Antibody changes at the surface of a MIP18 family-like protein

The binder, an antibody Fv, covered a patch of helices and loops on the MIP18 family-like domain-containing protein of Caldisericum exile, where hydrophobic side chains lay beside lysines and glutamates. All structures and binding verdicts here came from computation, not experiment.

Target: MNELERKIIEALKKVKDPETGNDIISENLVYGFTPKEQYIKVFVSFEGSTPTCNFCKAISWTIIDKISSEIISALKEIGFETVEVVEELNPKLIYKAG

Starting design: VH: QVQLVQSGAEVKKPGASVKVSCKASGYTFTRYLISWVRQAPGQGLEWMGVILTPDKIMYAQKLQGRVTMTTDTSTSTAYMELRSLRSDDTAVYYCARLLTERMDVWGQGTTVTVSS VL: DIQMTQSPSSLSASVGDRVTITCRASEDIDDAVSWYQQKPGKAPKLLIYAADRLETGVPSRFSGSGSGTDFTLTISSLQPEDFATYYCQQYYDGITFGQGTKLEIK

HC and LC mark the binder's heavy and light chains, and residues without a prefix are the target's. Numbering is sequential along each chain. Each step was compared with the parent, the best design up to that point.

Step 1. Histidine went in place of HC Thr100, in CDR-H3, which hydrogen-bonded to Glu19 through both backbone and side chain and lay against Pro51 and Cys56. The change seemed to leave predicted affinity far lower. No reliable pose emerged, perhaps because a rigid, polar ring fitted this niche poorly.

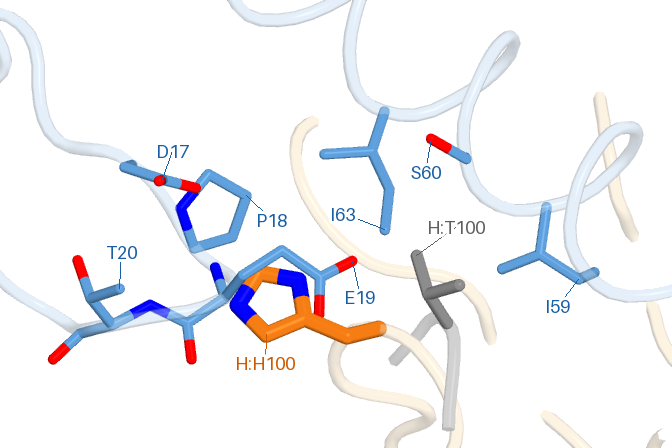
Histidine (orange) in place of HC Thr100 (gray), overlaid on the parent's pose near target Pro18, Glu19 and Ile59 (blue). Here and below, any dashes link polar atoms that lie close in one sampled model; the text goes by what most predictions agree on, which may be fewer bonds.

Step 2. Serine went in place of HC Arg102, which made a salt bridge with Glu19 and hydrogen-bonded to its backbone. This was likely a major setback for predicted binding. The complex could not be placed with confidence, presumably because serine lacks both the charge and the reach to hold Glu19.

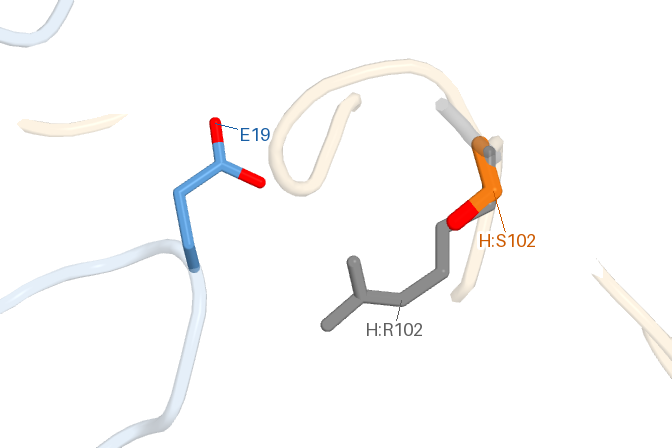
Serine in place of HC Arg102, overlaid on the parent's pose beside target Glu19.

Step 3. Alanine went in place of HC Leu99, which rested on Pro18 and Glu19. The variant was predicted to be much less able to bind, and its position was uncertain. A methyl group may have been too little to cover that loop or support CDR-H3.

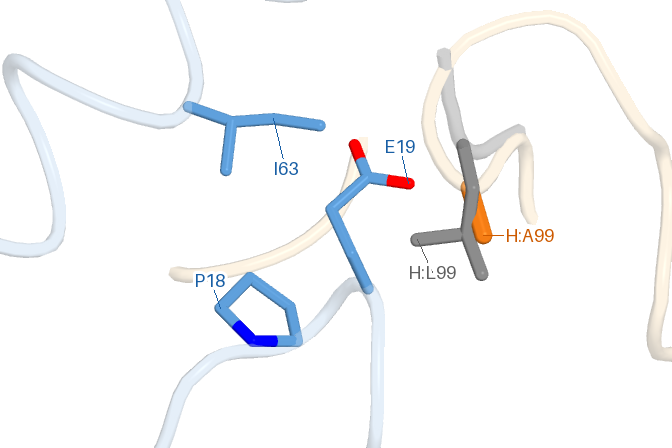
Alanine in place of HC Leu99, overlaid on the parent's pose near target Pro18, Glu19 and Ile63.

Step 4. Tryptophan went in place of HC Tyr32, the CDR-H1 residue lying against Pro18. It appeared to leave modelled affinity far lower, with no trustworthy pose. Aromatic rings often pack well on proline, but the larger indole may not have fitted.

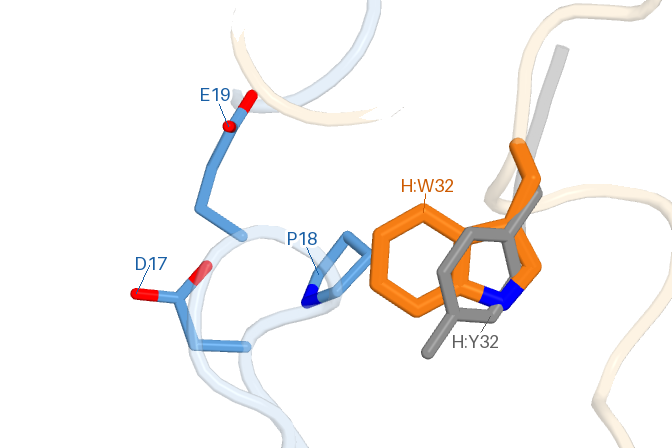
Tryptophan in place of HC Tyr32, overlaid on the parent's pose near target Asp17, Pro18 and Glu19.

Step 5. Methionine went in place of HC Tyr32, serine in place of HC Thr100 and arginine in place of LC Gly94. The old residues had, respectively, covered Pro18, bonded to Glu19 and grazed Phe55. The set was likely a severe setback for predicted binding. No dependable complex was obtained, and no single change could be blamed.

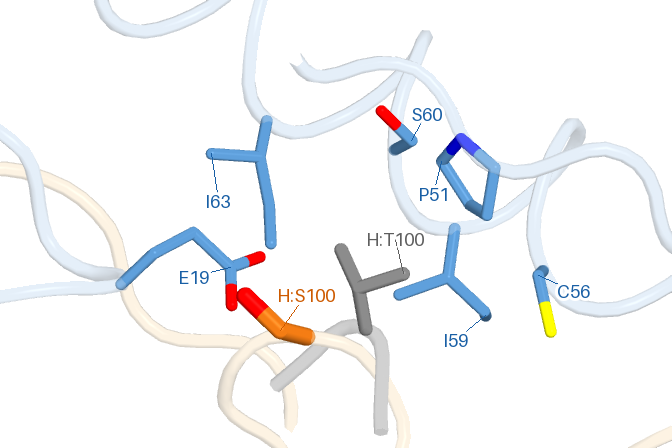
Serine in place of HC Thr100, overlaid on the parent's pose near target Glu19, Pro51 and Cys56.

Step 6. Tyrosine went in place of HC Leu52, in CDR-H2, which only brushed Ile59 and Thr62. The variant was expected to be less able to bind. Its pose was unresolved, though one reading is that the gap beside this helix was too narrow for a ring.

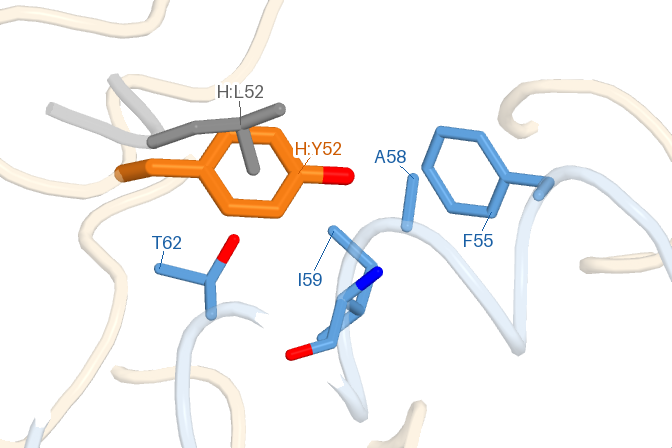
Tyrosine in place of HC Leu52, overlaid on the parent's pose near target Phe55, Ile59 and Thr62.

Step 7. Tyrosine went in place of HC Arg31, which lay against Lys16 and Glu70 and formed a salt bridge with the latter. Predicted affinity seemed to end up lower. The tyrosine kept both packing contacts and hydrogen-bonded to Glu70, so the missing charge pair was the probable cost.

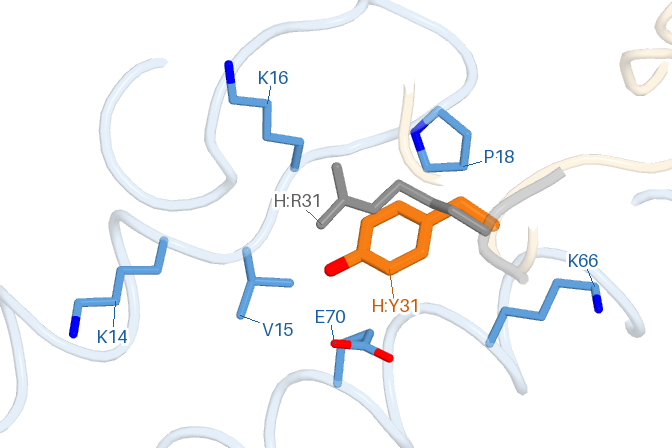
Tyrosine in place of HC Arg31, with target Lys14, Lys16 and Glu70.

Step 8. Glutamine went in place of HC Tyr32, phenylalanine in place of HC Leu99 and tyrosine in place of LC Ile95. The two HC residues had covered Pro18, with HC Leu99 also touching Glu19, while LC Ile95 met Phe55. Together these were likely a large setback for computed binding. Without a credible pose, their separate effects could not be read.

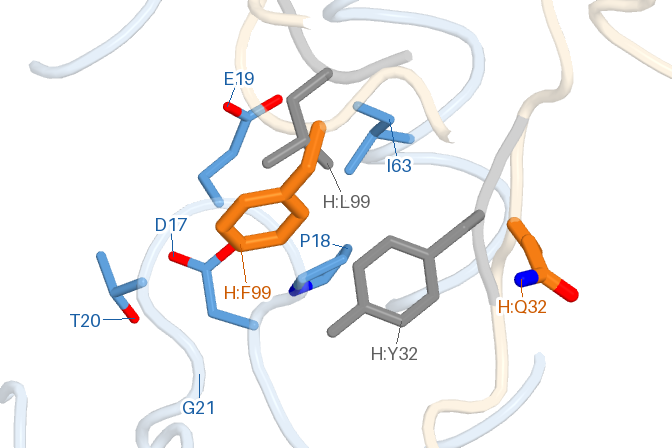
Phenylalanine in place of HC Leu99 and glutamine in place of HC Tyr32, overlaid on the parent's pose near target Pro18 and Glu19.

Step 9. Arginine went in place of HC Tyr32, the neighbor of Pro18. The variant was predicted to be far less able to bind and found no convincing position. Taken with the tryptophan result, this suggested that the site needed a ring of about tyrosine's size.

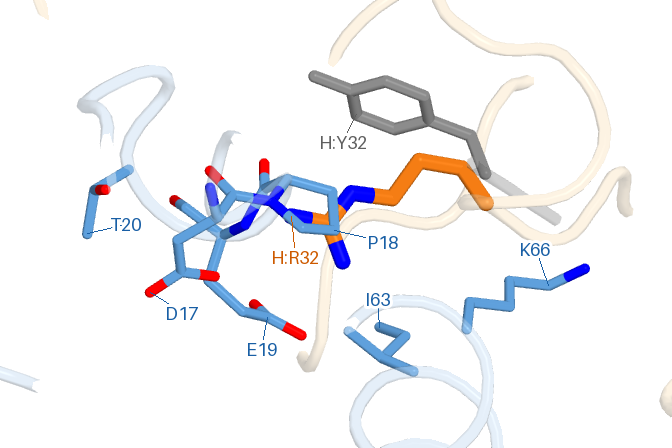
Arginine in place of HC Tyr32, overlaid on the parent's pose near target Asp17, Pro18 and Glu19.

Step 10. Phenylalanine went in place of HC Thr30, whose backbone hydrogen-bonded to Lys66. This seemed to leave predicted affinity higher, and the variant became the parent. The backbone bond survived, and the new residue packed against Lys66 and Glu70. The ring probably gained by covering the aliphatic stems of those charged side chains.

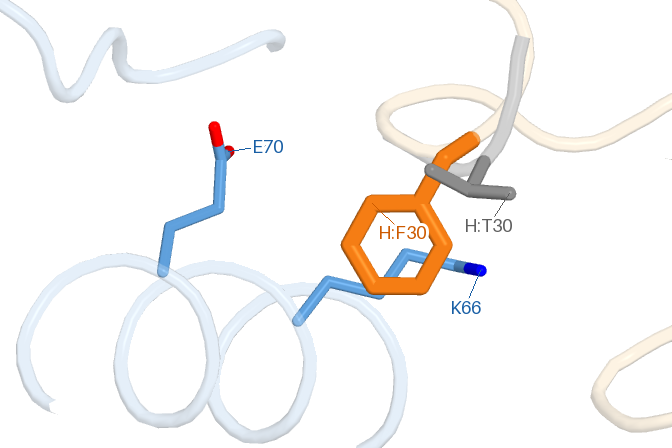
Phenylalanine in place of HC Thr30, with target Lys66 and Glu70.

Step 11. Isoleucine went in place of HC Thr100, which in this parent bonded to Glu19 and touched Cys56. It was likely a wash for predicted binding, and the parent was kept. Isoleucine retained the backbone bond and packed on Glu19, Cys56, Ile59, Ser60 and Ile63. Elsewhere, LC Tyr92 gained a backbone bond to Phe55 and HC Leu99 left Pro18. The extra packing may simply have offset the lost hydroxyl bond.

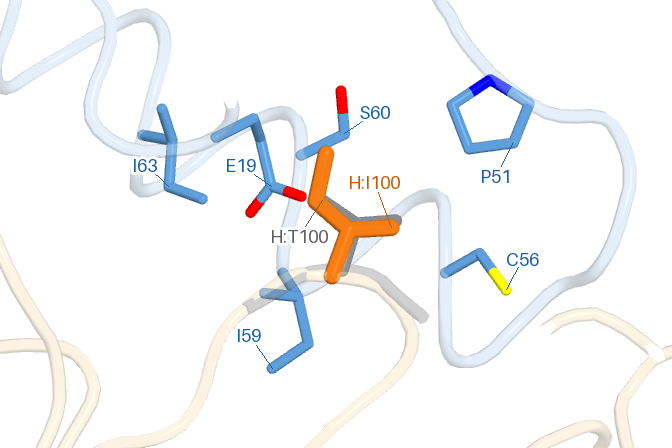
Isoleucine in place of HC Thr100, with target Glu19, Cys56, Ile59, Ser60 and Ile63.

Step 12. Isoleucine again went in place of HC Thr100, next to Glu19 and Cys56. With it came glutamine in place of LC Tyr92, which lay on Cys53, and leucine in place of LC Gly94, which skimmed Phe55. The variant was predicted to be better able to bind, and all three changes were carried forward. HC Ile100 kept the backbone bond and packed on Glu19, Pro51, Cys56, Ile59 and Ser60. LC Gln92 stayed on Cys53 and made backbone bonds with Asn54 and Phe55. LC Leu94 and HC Leu98 both gained contact with Phe55, while HC Leu99 left Pro18. Since isoleucine alone had been neutral, the gain probably required one or both CDR-L3 changes.

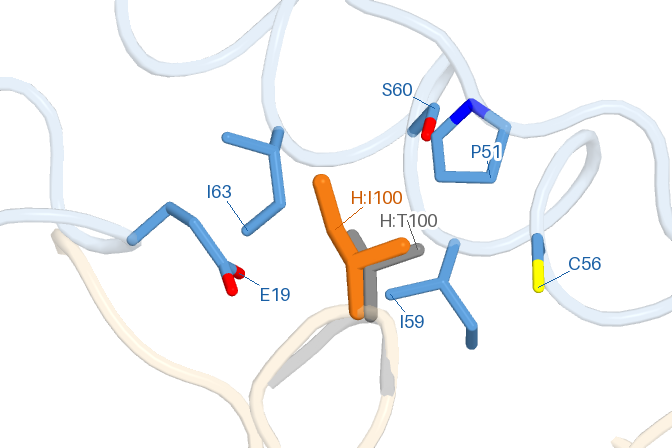
Isoleucine in place of HC Thr100, with target Glu19, Pro51, Cys56, Ile59 and Ser60.

Step 13. Phenylalanine went in place of HC Leu33, glutamine in place of HC Arg102 and arginine in place of LC Leu94. The old residues had, in that order, packed on Ile59 and Thr62, paired with Glu19 and covered Phe55. The combination appeared to leave predicted affinity far lower, with no secure pose. Losing the salt bridge was a plausible cause, as in step 2, but the other changes could also have contributed.

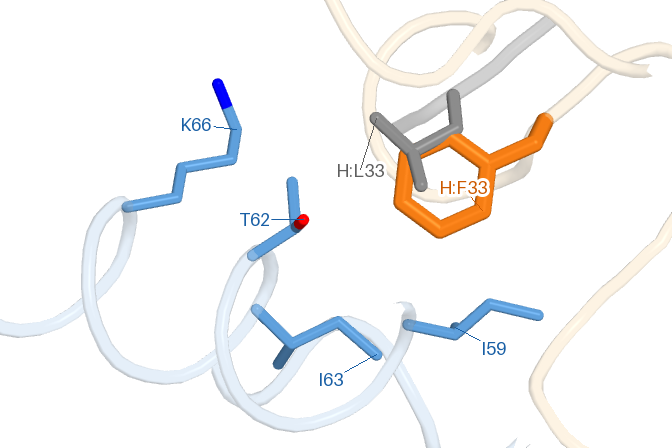
Phenylalanine in place of HC Leu33, overlaid on the parent's pose near target Ile59, Thr62 and Ile63.

Step 14. Arginine went in place of LC Tyr91, which in this parent touched Cys53 and Cys56. This was likely an improvement in predicted binding, and it was carried forward. Arginine kept both contacts and added Phe55. HC Ile100 reached Ile63, the HC Glu101 backbone bonded to Glu19, and LC Ala32 met Cys53, although HC Tyr32 lost a hydrogen bond to the Pro18 backbone. The arginine made no salt bridge with the target, so its flexibility may have helped by letting the neighboring loops settle.

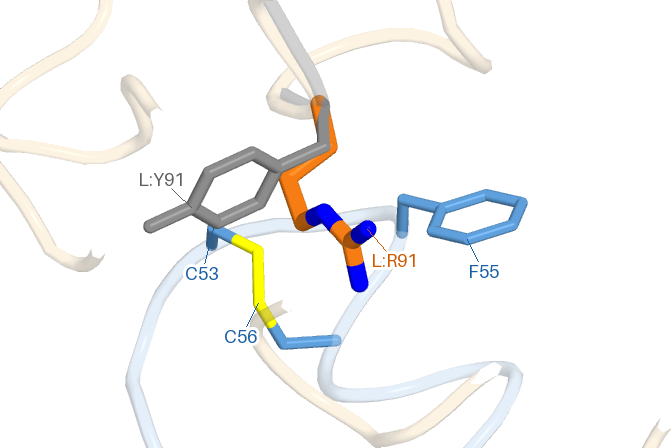
Arginine in place of LC Tyr91, with target Cys53, Phe55 and Cys56.

Step 15. Histidine went in place of HC Ile100, which bonded to Glu19 through its backbone and packed on Glu19, Pro51, Cys56, Ser60 and Ile63. The variant was expected to be far less able to bind. The Fv took a different pose, with the histidine bonded to the backbone of target Tyr31 and lying against Gly32 and Phe43. As in step 1, the original niche apparently suited a branched side chain better than imidazole.

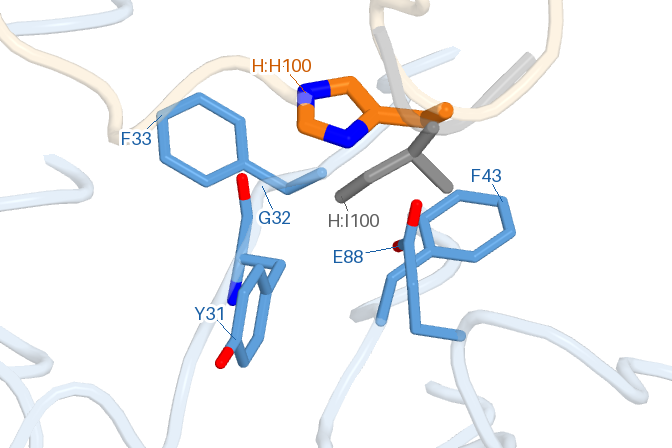
Histidine in place of HC Ile100, with the parent overlaid on the variant's pose near target Tyr31, Gly32 and Phe43.

The best design was the one from step 14, carrying HC Phe30 and Ile100 with LC Arg91, Gln92 and Leu94. Its interface was modelled with confidence, and it was predicted to bind far better than the starting design.

Final design: VH: QVQLVQSGAEVKKPGASVKVSCKASGYTFFRYLISWVRQAPGQGLEWMGVILTPDKIMYAQKLQGRVTMTTDTSTSTAYMELRSLRSDDTAVYYCARLLIERMDVWGQGTTVTVSS VL: DIQMTQSPSSLSASVGDRVTITCRASEDIDDAVSWYQQKPGKAPKLLIYAADRLETGVPSRFSGSGSGTDFTLTISSLQPEDFATYYCQQRQDLITFGQGTKLEIK

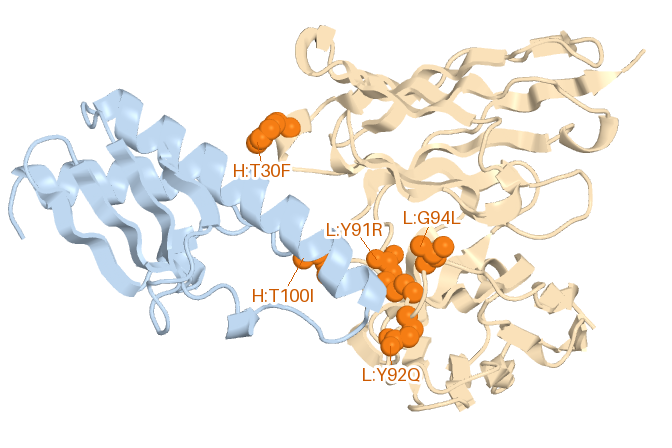
The final complex, with the target pale blue, the binder pale orange and the changed side chains as orange spheres.

The predictions favored a binder that held both glutamates with arginines, HC Arg102 at Glu19 and HC Arg31 at Glu70, and laid HC Phe30 across Lys66 and Glu70. They favored tyrosine at HC 32 against Pro18 and a beta-branched residue at HC 100, with its backbone bonded to Glu19. Leucine was preferred at HC 99, although its direct contacts had faded by the final model. Phe55 and Ile59 were covered largely by hydrophobic residues, including HC Leu33, Trp47, Leu52, Met58 and Leu98 and LC Ile95. Along Cys53 to Cys56, the models favored LC Arg91 and a CDR-L3 backbone bonded to the target, with LC Gln92 and Leu94 supported only in combination. They argued against removing either salt bridge, shrinking HC Leu99, replacing HC Tyr32, or putting tyrosine at HC 52 or histidine at HC 100.